Side-chain substitutions in a minibinder against the lactose-specific EIIA component

The starting design is a 90-residue minibinder that lays its second and third helices against a mostly helical face of its target, the PTS system lactose-specific EIIA component from the Terrabacteria group. All structures and binding outcomes here are computed rather than measured.

Target sequence: MSDEEVTGMDYEDSESVMTSFQIIATAGDARSNAFQALKAAKQGDYQMADELMAKFNEGSVESHNQQTALLTKEAQGDHTPVDVLLVHAQNHLMTSMLAGELIQELIDLHKELDELKTQVSAQAAAQDQ

Starting binder: SSKEENRKLIDELVERFKEAAQAALEDIESDPDVSEEQVATARFYKELGIKYVERILDHLENKTPEEIRALFEKDLQLFKRVMRAVKNLQ

Modelled complex:
Amino acid sequence: MSDEEVTGMDYEDSESVMTSFQIIATAGDARSNAFQALKAAKQGDYQMADELMAKFNEGSVESHNQQTALLTKEAQGDHTPVDVLLVHAQNHLMTSMLAGELIQELIDLHKELDELKTQVSAQAAAQDQ
Amino acid sequence: SSKEENRKLIDELVERFKEAAQAALEDIESDPDVSEEQVATARFYKELGIKYVERILDHLENKTPEEIRALFEKDLQLFKRVMRAVKNLQ
């Protein structure tokens, strides 16, 4: 086996790895914003939660654009090589997007619970009048 | 020569990347909230990142030192974001 085959990597392979790292970084940033948003919501800071979810949504748009670019290349017959790192990066992206979508639902539920708690307290106070 | 100066610069930047990558890995390894799978992933990313930075910088001997440094800093910052992502997986 040649040294070049064993070490395996040319310049295009290096660019492919950096593309996969960009996907991982984008997913990680979005996921972090979503989990920070949930933490803010648990503390009652819904303005901060909404601002952090807006940053998550910016990451989701960026990820969609990256995926659209890959699909456009594929439709034109310019096939992107698929390796384990790219599959890993795509899995990380999809799971991070799902986590953010579920976190938005958890934030919305927390808001509804707080509203119900307030209504219950107000009804209790009114009954004592 | 300018190629010899660029080769020296590239070697220094590769060593700087290796040091930063090892420091990022050690930060992850020392965190009690990080799982063994996250540590294994971080080790994989470190080895892969070093290999690819070495390969990319070797192709830049004919660029200006400013261009070489700019690419290096871009790749280093990207790598740091990747290591943060793996640390925060939970």

From binder helix 2, Tyr45 rests on target Phe21 and Ile24 and hydrogen bonds to target His88, while Leu48 meets target Leu85. Binder Tyr52, Arg55, Ile56 and His59 cover target Asp10, Tyr11, Ser14 and Met18. From helix 3, Leu78 and Val82 share target Phe21, and Arg81 pairs with target Asp29. Every substitution is in the binder, and each trial is compared with the best design so far, called the baseline.

Trial 1, Arg81→Glu, is predicted to be strongly deleterious. Arginine lies on target Ala25 and forms a salt bridge with target Asp29, whereas the variant cannot be placed reliably on the target. The likely cause is that two negative charges now face each other. Arg81 stays.

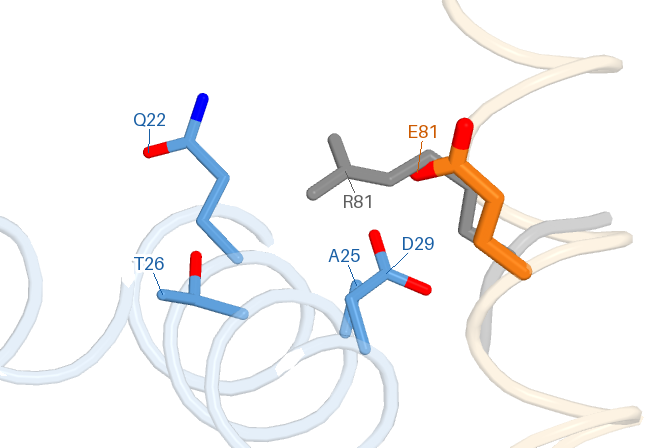
Arg81→Glu, with the old side chain in gray, the new one in orange, and target Gln22, Ala25, Thr26 and Asp29 in blue. Throughout, dashed lines are the polar contacts of just the one model drawn; the text counts only contacts that most of the models share.

In trial 2, His59→Phe + Asp75→Ile underperforms in silico and is dropped. His59 sits against target Tyr11, and Asp75 only grazes target Met18. The variant gives no dependable binding geometry, and the effects of the two hydrophobic replacements cannot be separated.

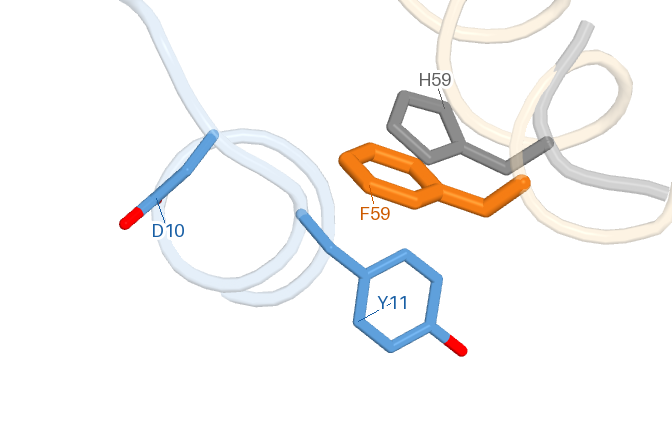
His59→Phe beside target Asp10 and Tyr11.

With Leu78→Glu in trial 3, predicted affinity is much lower. Leucine nestles among target Met18, Phe21 and Gln22, and with glutamate no convincing complex emerges. Burying a carboxylate against methionine and an aromatic ring is probably too costly, so leucine remains.

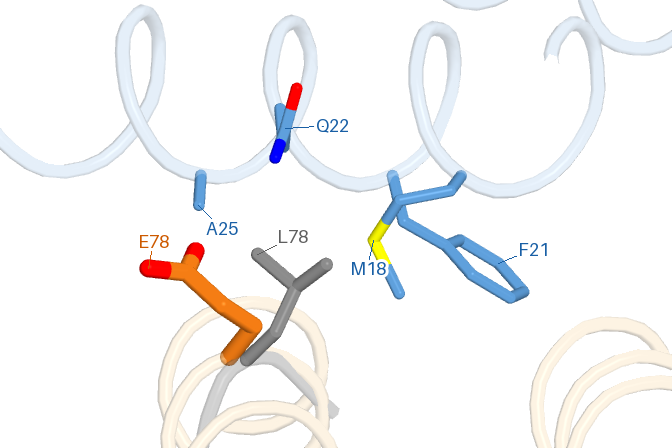
Leu78→Glu with target Met18, Phe21, Gln22 and Ala25.

Trial 4, Arg55→Lys + Leu78→Gln, is predicted to be deleterious. Arg55 leans on target Asp10, while lysine merely brushes target Tyr11 and Ser14. Gln78 still meets target Phe21 and Gln22 but trades packing on Met18 for a hydrogen bond to its backbone, which may not repay the cost of desolvating an amide. Either change could be responsible, and neither is kept.

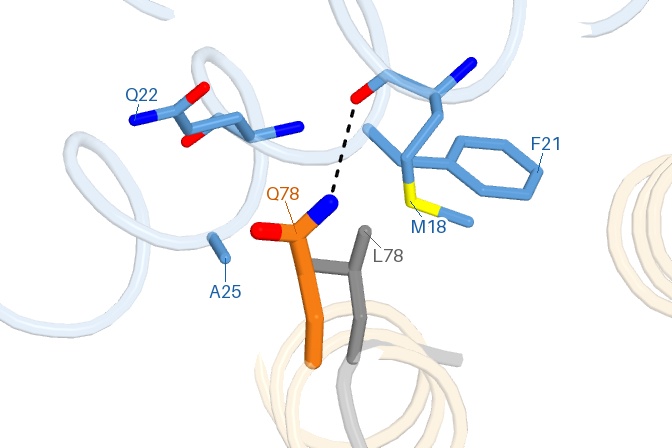
Leu78→Gln among target Met18, Phe21, Gln22 and Ala25.

Leu71→Lys, in trial 5, outperforms the baseline in silico and is carried forward. Neither side chain at this helix 3 position holds a consistent target contact in this comparison, so the contacts do not explain the gain. Lysine may simply suit the neighborhood of an acidic target.

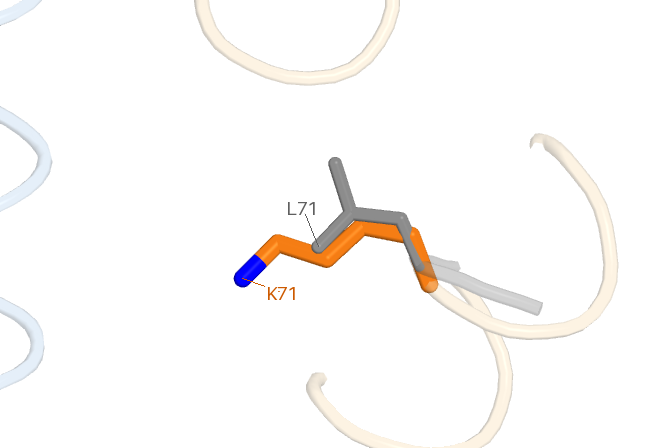
Leu71→Lys, with no target residue near enough to be drawn.

For trial 6, Ile56→Lys + Leu78→Lys, predicted affinity is far lower. Ile56 normally contacts target Tyr11 and Ser14, and Leu78 covers the patch around target Phe21. The variant has no trustworthy placement. A charge on that nonpolar patch is a plausible cause, as with Glu78, though Lys56 may contribute. Both are discarded.

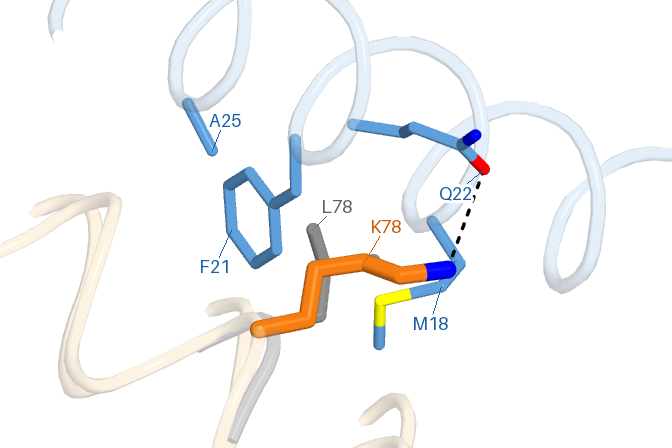
Leu78→Lys facing target Met18, Phe21, Gln22 and Ala25.

Trial 7, Arg55→Asn + Asp58→Arg, is predicted to be beneficial, and both join the baseline. Where Arg55 lay against target Asp10, the shorter asparagine contacts target Met9 and hydrogen bonds to target Ser14. Position 58, also on helix 2, has no persistent partner before or after, although its charge reversal may complement the target's acidic N-terminal stretch. The credit belongs to the pair.

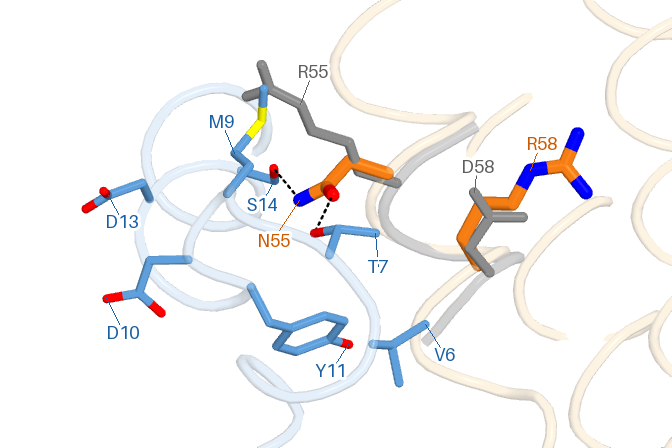
Arg55→Asn + Asp58→Arg near target Thr7, Met9, Asp10, Tyr11 and Ser14.

His59→Arg underperforms in silico in trial 8. Histidine lies against target Thr7 and Tyr11 in this baseline, but arginine finds no lasting contact, and binder Ile56 also loses target Tyr11. A compact ring seems to fit here better than a long charged chain, and His59 is retained.

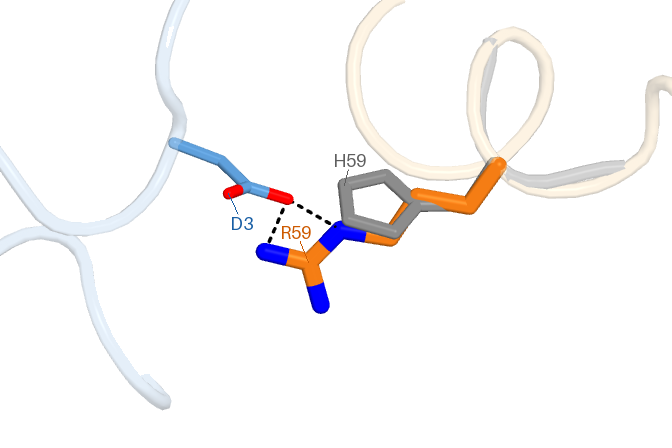
His59→Arg near target Asp3, with the old binder laid onto the new pose.

In trial 9, Tyr45→Gln + Leu78→Trp is predicted to be severely deleterious and is set aside. Tyr45 engages target Phe21, Ile24 and His88, and Leu78 meets target Phe21 and Gln22. No reliable complex is obtained with both replaced. Losing one ring may leave a gap while the bulky indole crowds the other site, but their shares are unknown.

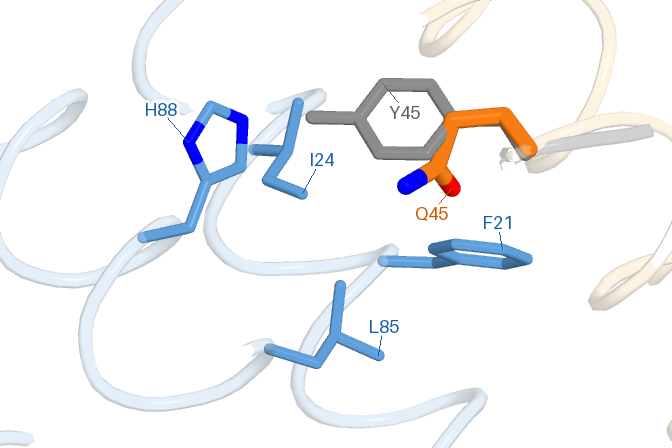
Tyr45→Gln with target Phe21, Ile24, Leu85 and His88, the variant laid onto the earlier design's pose.

Trial 10 is His59→Leu, and predicted affinity is lower. Leucine preserves the contacts with target Thr7 and Tyr11. Elsewhere, binder Asn55 loses its hydrogen bond to target Ser14, while the backbone of binder Asn88 gains one to target Arg31. Histidine stays, and its shape or polarity may help seat this end of helix 2.

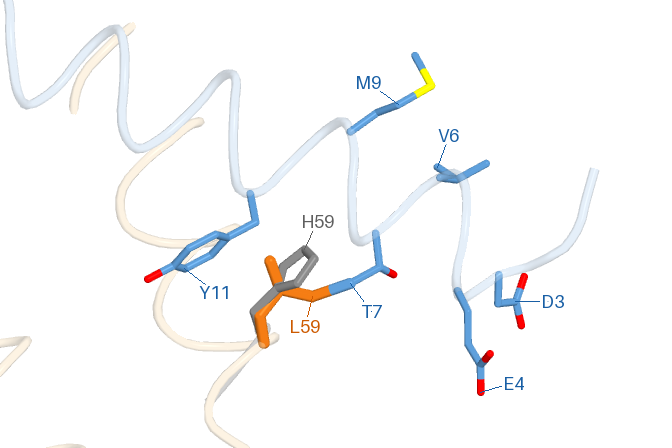
His59→Leu alongside target residues including Thr7, Met9 and Tyr11.

Tyr45→Asn, in trial 11, underperforms in silico and is not adopted. The small amide only skims target Phe21 and Leu85, giving up tyrosine's packing and its hydrogen bond to target His88. Binder Thr41 picks up a contact with that histidine, apparently too little to replace a large ring with a polar tip.

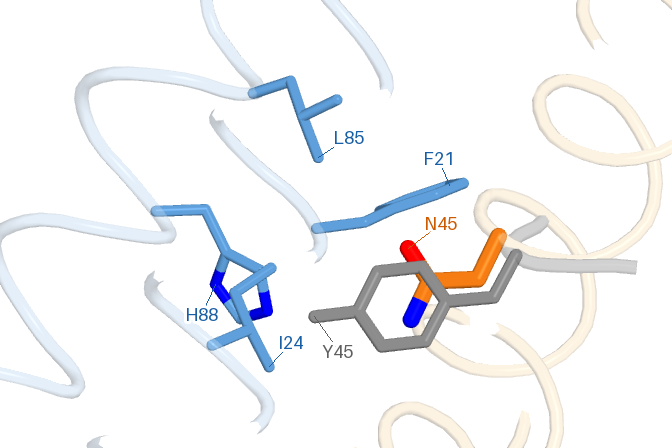
Tyr45→Asn opposite target Phe21, Ile24, Leu85 and His88.

Trial 12, Phe44→Leu + Leu78→Asn, is predicted to be deleterious, leaving the baseline unchanged. Position 44 loses a marginal contact with target Leu85. Asn78 hydrogen bonds to the backbone of target Met18 and keeps Gln22 but leaves Phe21. Binder Leu48 and Ile56 also lose target Leu85 and Met18, respectively, while binder Asn88 and Leu89 gain contacts around target Ala27, Gly28 and Arg31. Lost hydrophobic packing probably outweighs those gains, though neither substitution is isolated.

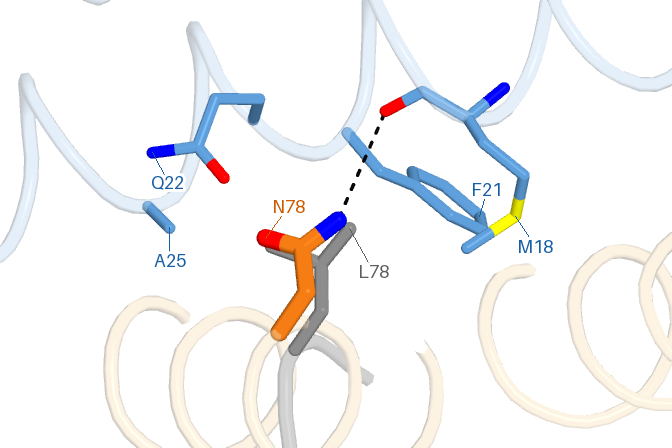
Leu78→Asn next to target Met18, Phe21, Gln22 and Ala25.

In trial 13, Asp75→Leu is predicted to be neutral. Both side chains rest against target Met18, and making this contact more hydrophobic brings no evident advantage. The baseline keeps aspartate.

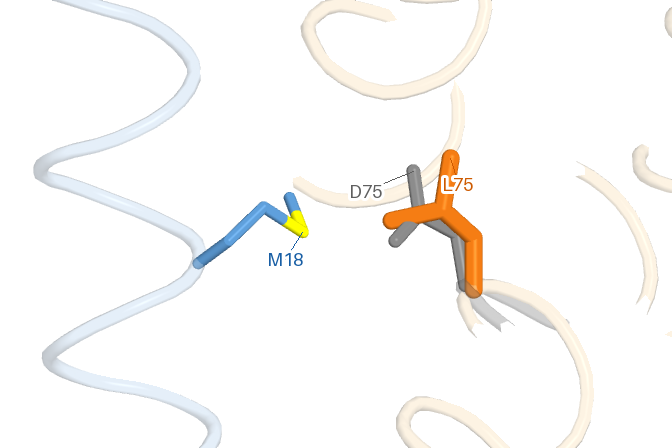
Asp75→Leu beside target Met18.

With Tyr52→Ala in trial 14, predicted affinity is higher, and the variant becomes the baseline. Alanine keeps tyrosine's contacts with target Ser14 and Val17 but gives up Met9. Binder Tyr45 now reaches target Leu85, binder Phe79 meets target Phe21, and the backbone of binder Asn88 bonds to target Arg31. A salt bridge that binder Lys71 makes with target Glu15 in the preceding baseline disappears. Removing the bulky ring may let both helices settle more snugly.

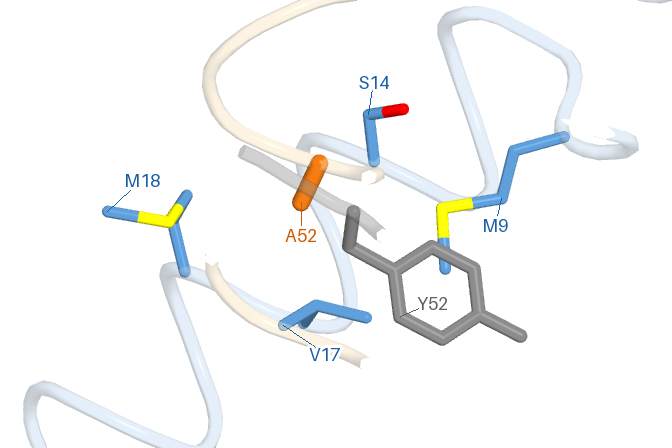
Tyr52→Ala with target Met9, Ser14, Val17 and Met18.

Trial 15, Asp75→Asn, leaves predicted affinity about the same and is not carried forward. The amide touches target Met18 as the acid does. Other contacts shift both ways: binder Lys71 regains target Glu15, for example, while binder Tyr45 loses target Leu85. The charge at position 75 appears to matter little.

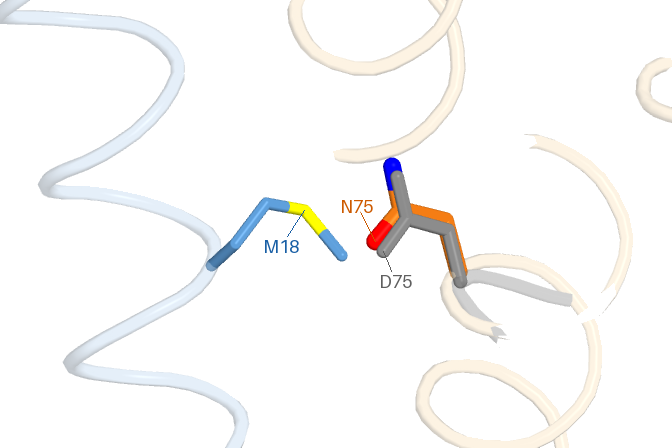
Asp75→Asn against target Met18.

Ile56→Glu, in trial 16, is predicted to be neutral, so isoleucine remains. Glutamate loses the contact with target Tyr11, keeps target Ser14 and Met18, and adds a hydrogen bond to that serine. The new bond may roughly offset the lost packing.

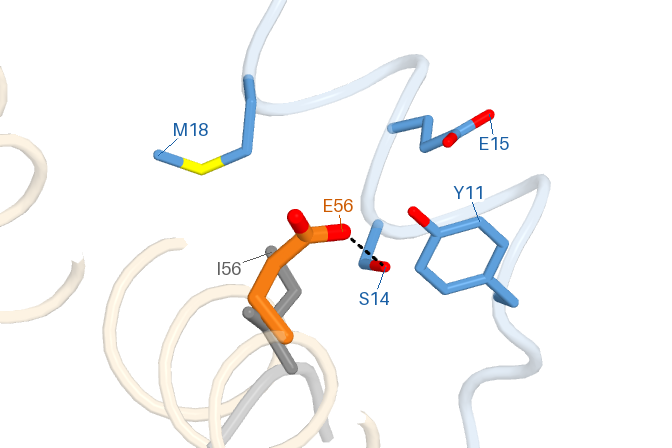
Ile56→Glu among target Tyr11, Ser14, Glu15 and Met18.

The best design overall is the trial 14 variant, carrying Tyr52→Ala + Arg55→Asn + Asp58→Arg + Leu71→Lys. It outperforms the start by a wide margin in silico, and its interface is modelled with confidence.

Final binder: SSKEENRKLIDELVERFKEAAQAALEDIESDPDVSEEQVATARFYKELGIKAVENILRHLENKTPEEIRAKFEKDLQLFKRVMRAVKNLQ

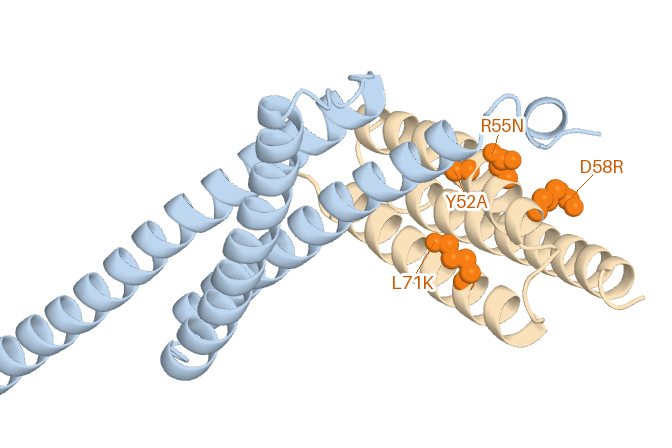
The whole final complex, with the target in pale blue, the binder in pale orange and the side chains that differ from the start as orange spheres.

Against this target, the predictions favor a hydrophobic center around target Phe21 with polar contacts on either side. The clearest binder anchors are tyrosine at 45, which packs and hydrogen bonds to target His88, leucine at 78, and arginine at 81 opposite target Asp29. Binder Leu48, Phe79 and Val82 add nonpolar packing in the model, though none is varied here.

Along binder helix 2, the predictions prefer a small residue at 52, histidine at 59, and Asn55 together with Arg58. In the final model, Asn55 hydrogen bonds to target Ser14 and the backbone of target Met9 and Asp10, while Arg58 lies against target Asp3. Lysine is favored over leucine at binder position 71, position 75 tolerates leucine or asparagine, and position 56 accepts glutamate. The changes to avoid, by these predictions, are an acid at 81, a charge at 78, a small amide at 45, and arginine or leucine at 59. Amides and tryptophan at 78 also look unfavorable, although they appear only in paired substitutions.